The target, N-acetylmuramoyl-L-alanine amidase from Actinomadura, presents a binder with a mixed chemical problem. The site combines hydrophobic side chains that need covering, a strand whose backbone needs hydrogen-bond partners, and charged groups that are costly to take out of water.

Target sequence: MTRKDDKSVGPCVTERAALGNRLKADAALSIHADGASASGHGFHIIEPLSIGRNSEMVSGSAELGEALRNAYHEGTGIPYSNYLGKKAIDRRDDLGGLNMSTVPKVFIECGNMQNKGDADKLSSASFRQRIAESLAEGFQTYLG

The starting design is a 63-residue minibinder: RKKFFKMLRKVLNKLLQLKFGKIFDDGLDEDIYLYLLVSPEDKTIFMEVIDEDDDDNESFIFR

Here is the predicted structure of the unmutated complex.
């Protein structure tokens, strides 16, 4: 992914980070589903690594990530990813959406849609309700 | 504050059913996701359904 081409009018990672920064959000989350090999399963949280100027948000993001990981795991029963991260935590310094945030922010990959078990869960309306409840519980733990 | 997190649960569930649920059924559309900003001090939830291949993102603010 490069940003050298300014003819694009597609989504702006910079604008989304600036919105969270301008609103001074207490926490931010991007909710994704992953598309890995069929044998991969489980969820993971992606957290920022420090690039120098973002050290304060990195510490808050680690606390947010821990709260969300624990609540998601307990609330949904989806295991920690068997293909990325350690105990579902994957830390990276190469994502602009995390690097440009000044507020605590993580990504969650809710499960692997290429794995039948994960896909069946995420395709279930009742299971998505469990996902929503679990994520809200994680926010309540971190913010409450 | 308790009411804030009850509202967060409700709006997050609604969006996961309406937007993210349809995307999950189609498989590997990694370009579509839910962006969430939470601020209980300001009693604000901002949510945005993002489609990276399309300029037409949908934004929601709850107070």
């Amino acid at each position: 992914m490069t940003r050298k081409d300014d003819k694009s009018v597609g989504p702006c990672v910079t604008e989304r980070a600036a919105l969270g920064n301008r609103l001074k959000a207490d926490a931010a989350l991007s909710i994704h589903a992953d598309g890995a090999s069929a044998s991969g399963h489980g969820f993971h949280i992606i957290e920022p690594l420090s690039i120098g100027r973002n050290s304060e948000m990195v510490s808050g993001s680690a606390e947010l990530g821990e709260a969300l990981r624990n609540a998601y795991h307990e609330g949904t029963g989806i295991p920690y990813s068997n293909y990325l991260g350690k105990k579902a935590i994957d830390r990276r310094d190469d994502l602009g959406g995390l690097n440009m945030s000044t507020v605590p922010k993580v990504f969650i990959e809710c499960g692997n849609m290429q794995n039948k078990g994960d896909a069946d869960k995420l395709s279930s309306a009742s299971f998505r309700q469990r996902i929503a409840e679990s994520l809200a519980e994680g926010f309540q733990t971190y913010l409450g | 504050r308790k009411k804030f997190f009850k509202m967060l649960r409700k709006v997050l569930n609604k969006l996961l059913q309406l937007k993210f649920g349809k995307i999950f059924d189609d498989g590997l559309d990694e370009d579509i996701y839910l962006y969430l900003l939470v601020s209980p001090e300001d009693k604000t939830i901002f949510m945005e359904v993002i489609d990276e291949d399309d300029d037409d993102n949908e934004s929601f603010i709850f107070r």

All structures and effects here are computed, not measured by experiment. The binder lays its helix against the target's helices and pairs its first strand with target residues 26 to 31. Each variant is compared with the template, the best design so far.

Do F5H in the helix and P40Y in a loop improve binding over the template?

Prediction: No, binding is on a par. The pose changes, and H5 lies against target A136 and E137 instead of F139, Q140 and L143. Y40 loses proline's contacts with target D26 and L143. The contacts do not explain the tie, and the template stays.

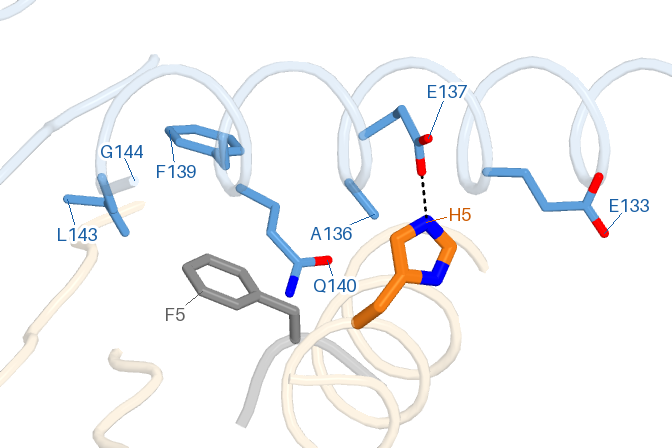
F5H near target A136, E137 and F139, with the old side chain gray, the new one orange and target residues blue. Each close-up shows one of several predicted models, with close polar atoms joined by dashes; only those that persist from model to model count as bonds in the text.

Do N13D, L28I, L36F and P40I weaken the interaction?

Prediction: Yes, they weaken it. The pose shifts, D13 only grazes target Q129, and the other edited residues have no stable contact. Position 36 loses both its backbone pairing with target L29 and its packing on F139, a plausible cost, though no edit is isolated.

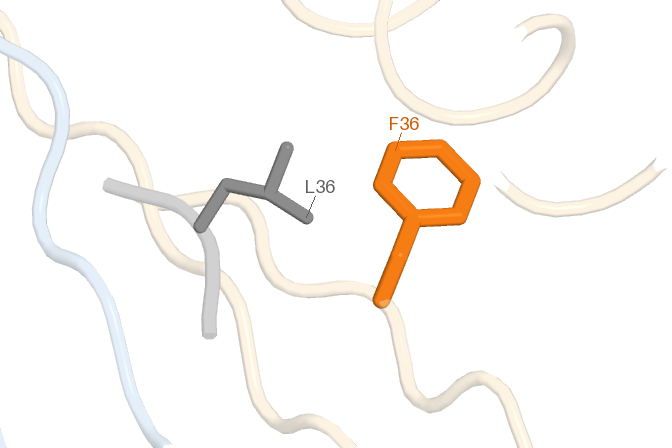
L36F, with the old binder overlaid on the new pose and no target residue near enough to draw.

Is complex formation favoured or disfavoured by L37F, in the first strand?

Prediction: Neither; formation is about the same. The ring keeps leucine's contacts with target G20, A25 and A28 and trades L19 for L23 as the pose shifts. This patch seems to accept either hydrophobic side chain, and L37 stays.

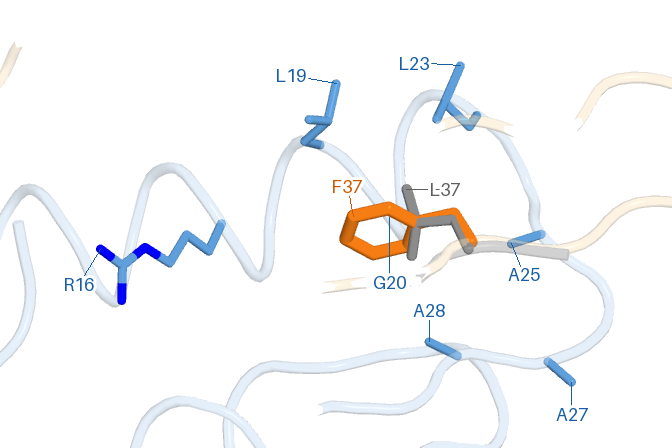
L37F among target L19, G20, L23, A25 and A28.

Does the variant with L28H, Y33I, I50V and E52R bind better than the template?

Prediction: No, binding is comparable. Binder positions 33 and 52 lose their hydrogen bond and salt bridge to target R16, though I33 and V50 rest against it, and H28 loses steady contact. New helix contacts with target I31 may compensate. The edits are dropped.

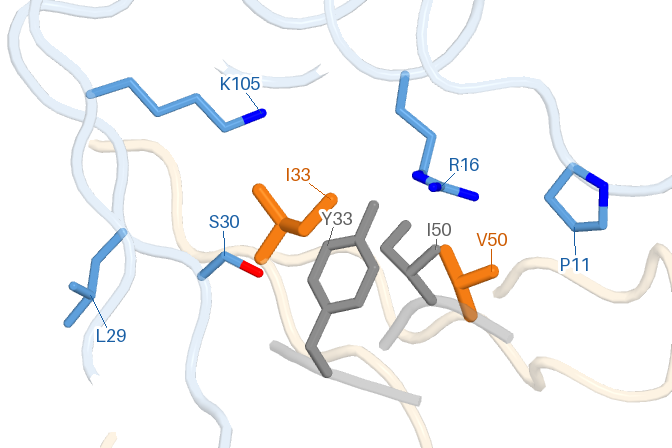
Y33I and I50V near target R16, with the old binder overlaid on the new pose.

Do L34A and Y35E, both in the first strand, weaken the interaction?

Prediction: No, the interaction tightens. A34 keeps the backbone bond to target I31, and its smaller size may make room for binder L15 and L16, which now reach I31 in a shifted pose. E35 exchanges tyrosine's hydrogen bond to the target R16 backbone for one to S30 and a salt bridge with K105. Either edit could be responsible, and both enter the template.

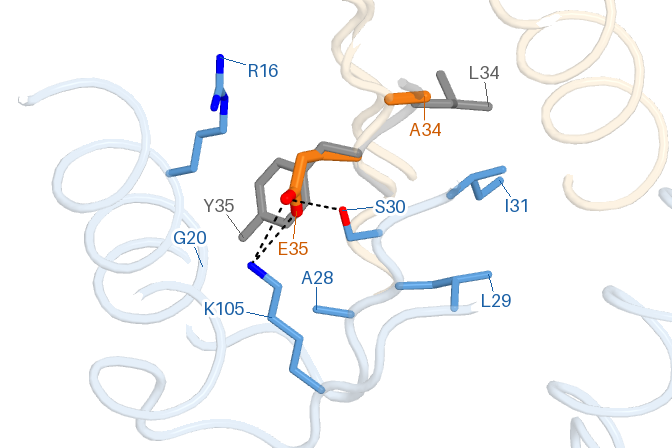
Y35E and L34A beside target R16, S30, I31 and K105.

Do F20L and E35Q favour or disfavour the complex?

Prediction: They disfavour it. In the helix, F20 spans target I31, A33, C110, L122 and R128, whereas leucine reaches only I31. Neutral Q35 hydrogen-bonds to target K105 but cannot form the salt bridge, and it loses S30. Both losses probably matter.

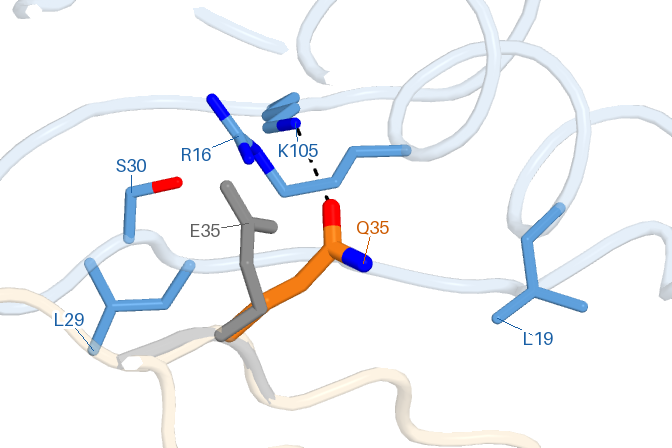
E35Q near target S30 and K105.

Compared with the template, does K19F in the helix improve binding?

Prediction: Yes, binding improves. Lysine only brushes target I31, H32 and A33, while phenylalanine settles against them. A flat, nonpolar ring probably covers this stretch better than a flexible, charged chain. F19 is carried forward.

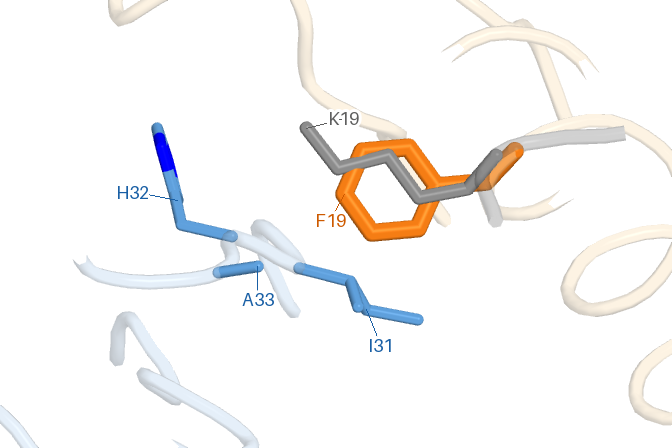
K19F against target I31, H32 and A33.

Do F5L, L16Y, L36M and N57W weaken the interaction?

Prediction: Yes, greatly. L5 loses target L143, M36 keeps leucine's contacts, and W57, in a loop, reaches target G10 and P11. Y16 extends to target C110 and L135, possibly burying its hydroxyl in nonpolar surroundings, but the loss cannot be assigned to one edit.

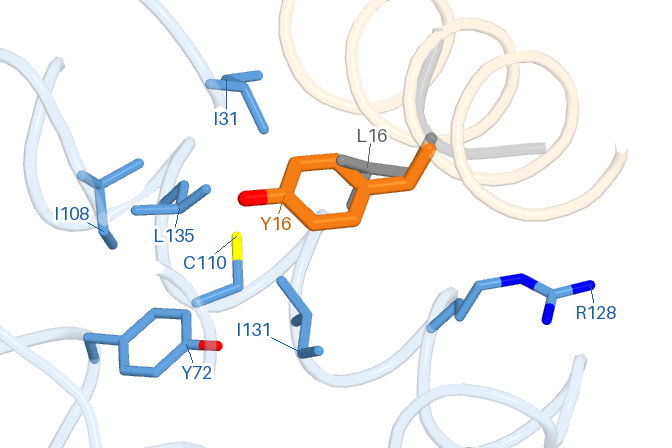
L16Y among target I31, C110, I131 and L135.

Is complex formation favoured or disfavoured by R9A, in the helix?

Prediction: Neither; it is essentially unaffected. Arginine's salt bridge to target E137 and hydrogen bond to Q140 disappear, and alanine simply touches E133. These polar links apparently add little, perhaps because water competes for them. The template keeps R9.

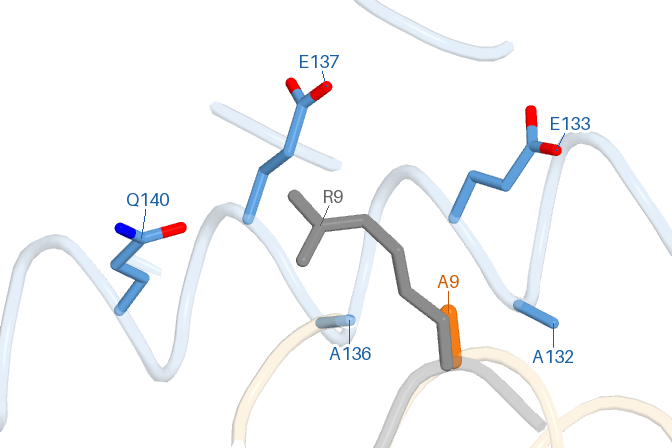
R9A near target E133, E137 and Q140.

Does combining N13Y, L16W, F24Y and A34V improve on the template's binding?

Prediction: No, binding declines sharply. Y13, Y24 and V34 keep their predecessors' partners, and W16 adds target C110 and R128. However, binder F19 loses its hold on target I31, H32 and A33. The added bulk around I31 may be crowding it out.

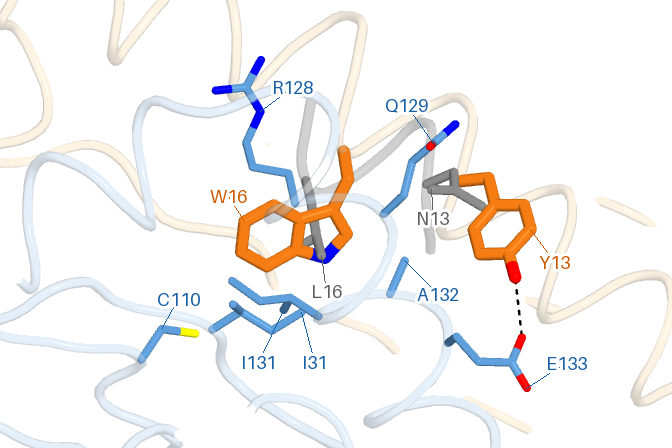
L16W and N13Y near target I31, C110, R128 and Q129.

Do F19N and L28V weaken the interaction?

Prediction: Yes, they weaken it. N19 offers a hydrogen bond to the target I31 backbone in place of the ring's broad packing, and the shorter V28 loses target A33 and M113. That polar bond seems a poor exchange for the nonpolar cover.

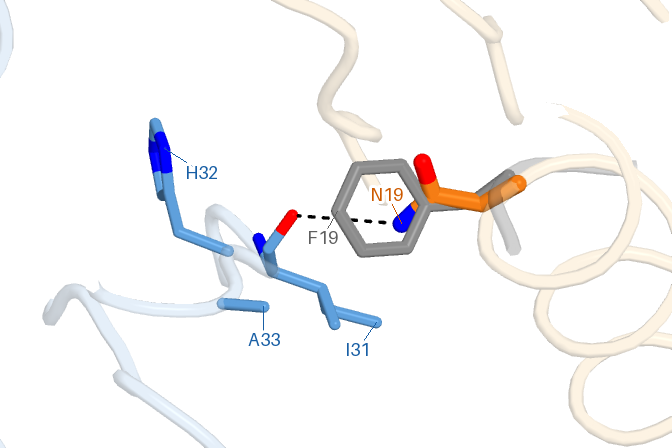
F19N beside target I31, H32 and A33.

Does R9K favour or disfavour the complex?

Prediction: Neither; formation is about the same. Lysine preserves the salt bridge to target E137 but loses the hydrogen bond to Q140. As with alanine, the position appears tolerant, and R9 stays.

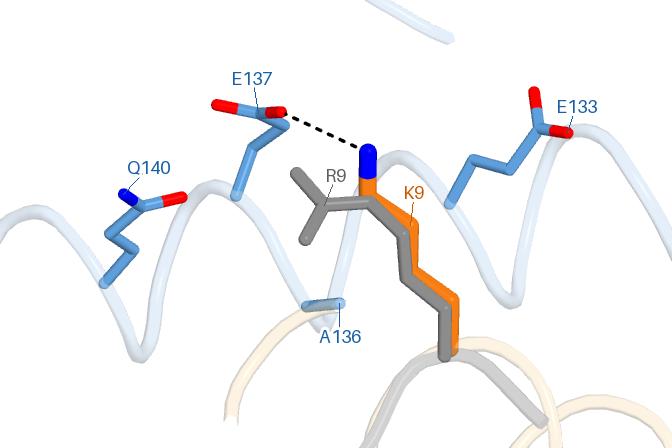
R9K near target E133, A136, E137 and Q140.

Does the variant with L16F, Q17D, F46Y and S59A bind better than the template?

Prediction: Yes, binding improves. F16 keeps target I31 and I131 and extends to C110, R128 and L135, without tyrosine's hydroxyl or tryptophan's bulk. D17 forms a salt bridge with target R128, where glutamine had no stable partner. Y46, in the second strand, adds target L23 to L19, and A59 makes no lasting contact. No edit is isolated, and all four enter the template.

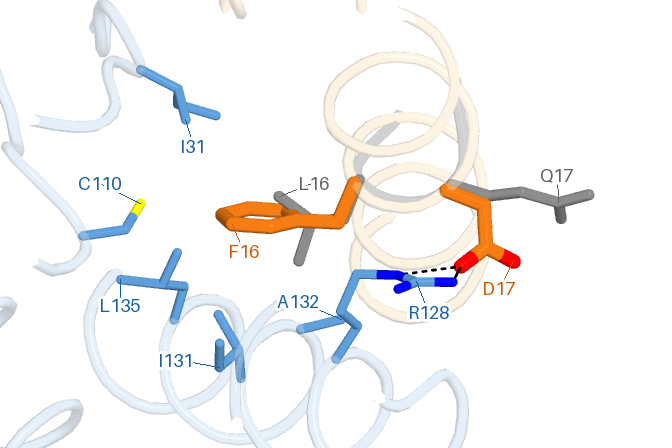
L16F and Q17D among target I31, C110, R128, I131 and L135.

Do I23Q in the helix and V38I in the first strand weaken the interaction?

Prediction: Yes, considerably. Position 23 is marginal to the interface before and after. I38 keeps its backbone bonds to target D26 and A27 but loses L143, and binder E41 loses its bond to D26. The extra carbon may fit poorly, though these modest changes do not fully explain the drop.

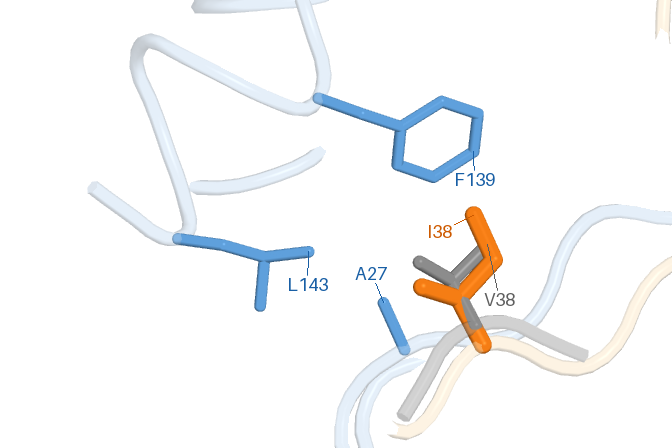
V38I beside target A27, F139 and L143.

On the current template, is complex formation favoured or disfavoured by R9K?

Prediction: Neither; it is essentially unaffected. Arginine here only rests against target E133, and lysine adds contact with A136 to no evident benefit. R9 remains.

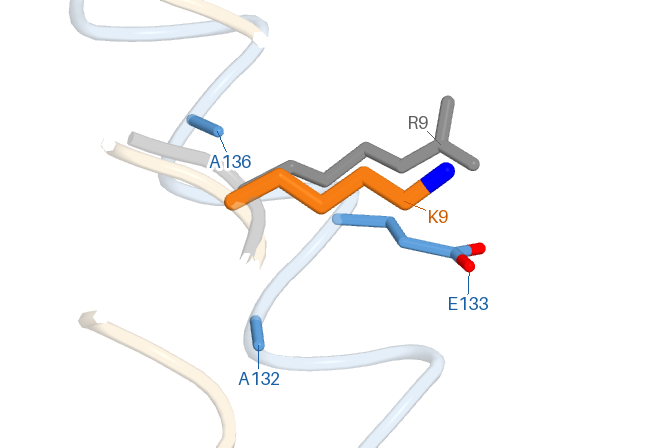
R9K near target A132, E133 and A136.

Do Y33N and S39Q, at opposite ends of the first strand, improve binding?

Prediction: No, binding falls steeply. N33 gives up the ring's packing on target H32, and Q39 loses serine's faint contact with target K24 to D26. The pose shifts, and binder V38 slips off target L143. Since isoleucine at 33 was tolerated in an earlier combination, losing the ring may not be the whole cause.

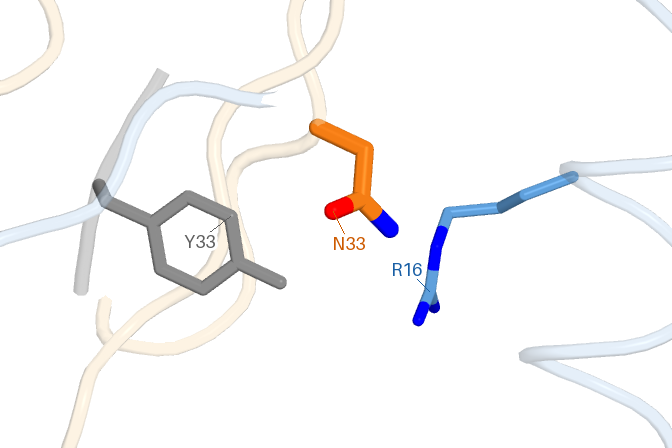
Y33N near target R16, with the old binder overlaid on the new pose.

Does I50E, in the second strand, weaken the interaction?

Prediction: Yes, severely. Isoleucine lies against target R16. Glutamate forms a salt bridge with it, but binder E48 loses its own. The edit probably just replaces one ion pair with another while sacrificing nonpolar contact and crowding negative charges together.

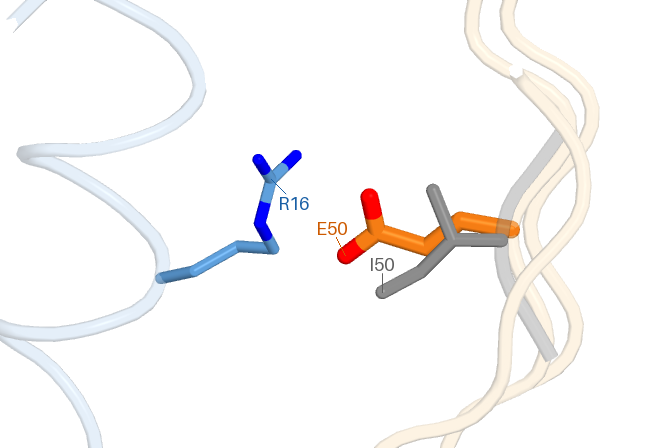
I50E beside target R16.

The best design carries L16F, Q17D, K19F, L34A, Y35E, F46Y and S59A. It is predicted to bind far better than the start, with a confidently modelled interface.

Final sequence: RKKFFKMLRKVLNKLFDLFFGKIFDDGLDEDIYAELLVSPEDKTIYMEVIDEDDDDNEAFIFR

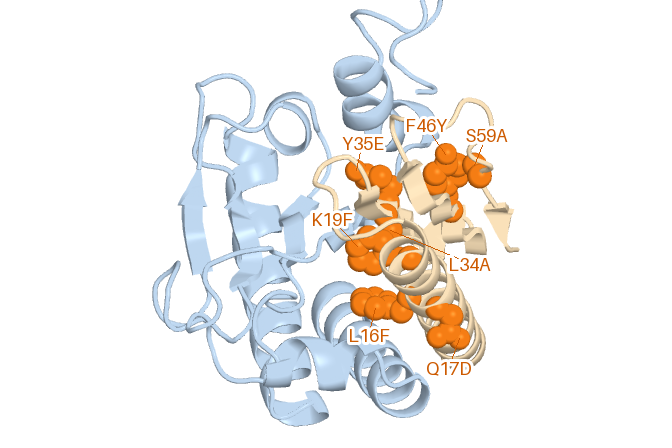
The final complex, with the target pale blue, the binder pale orange and side chains that differ from the start as orange spheres.

The predictions favour a binder that pairs with the target's strand through backbone bonds at positions 34, 36 and 38. They favour alanine at 34, leucine at 36 and valine at 38, the latter two covering target F139 along with binder F5 and L8. Position 37 accepts leucine or phenylalanine. On the helix, phenylalanines at 16, 19, 20 and 24 cover the surface from target I31 to M113, L122 and I131, with the clearest evidence at 19, and binder L28 extends that cover.

Acidic side chains are favoured at 35 and 17, facing target K105 and R128, although each arrived with other edits. Target R16 is best served by a hydrophobic side chain at 50, with the charge supplied by binder E48. Position 9 is permissive. The predictions argue against glutamate at 50 and, less firmly because the edits came in groups, against tyrosine or tryptophan at 16, smaller side chains at 19, 20 and 28, asparagine at 33, and larger side chains at 34, 36 and 38.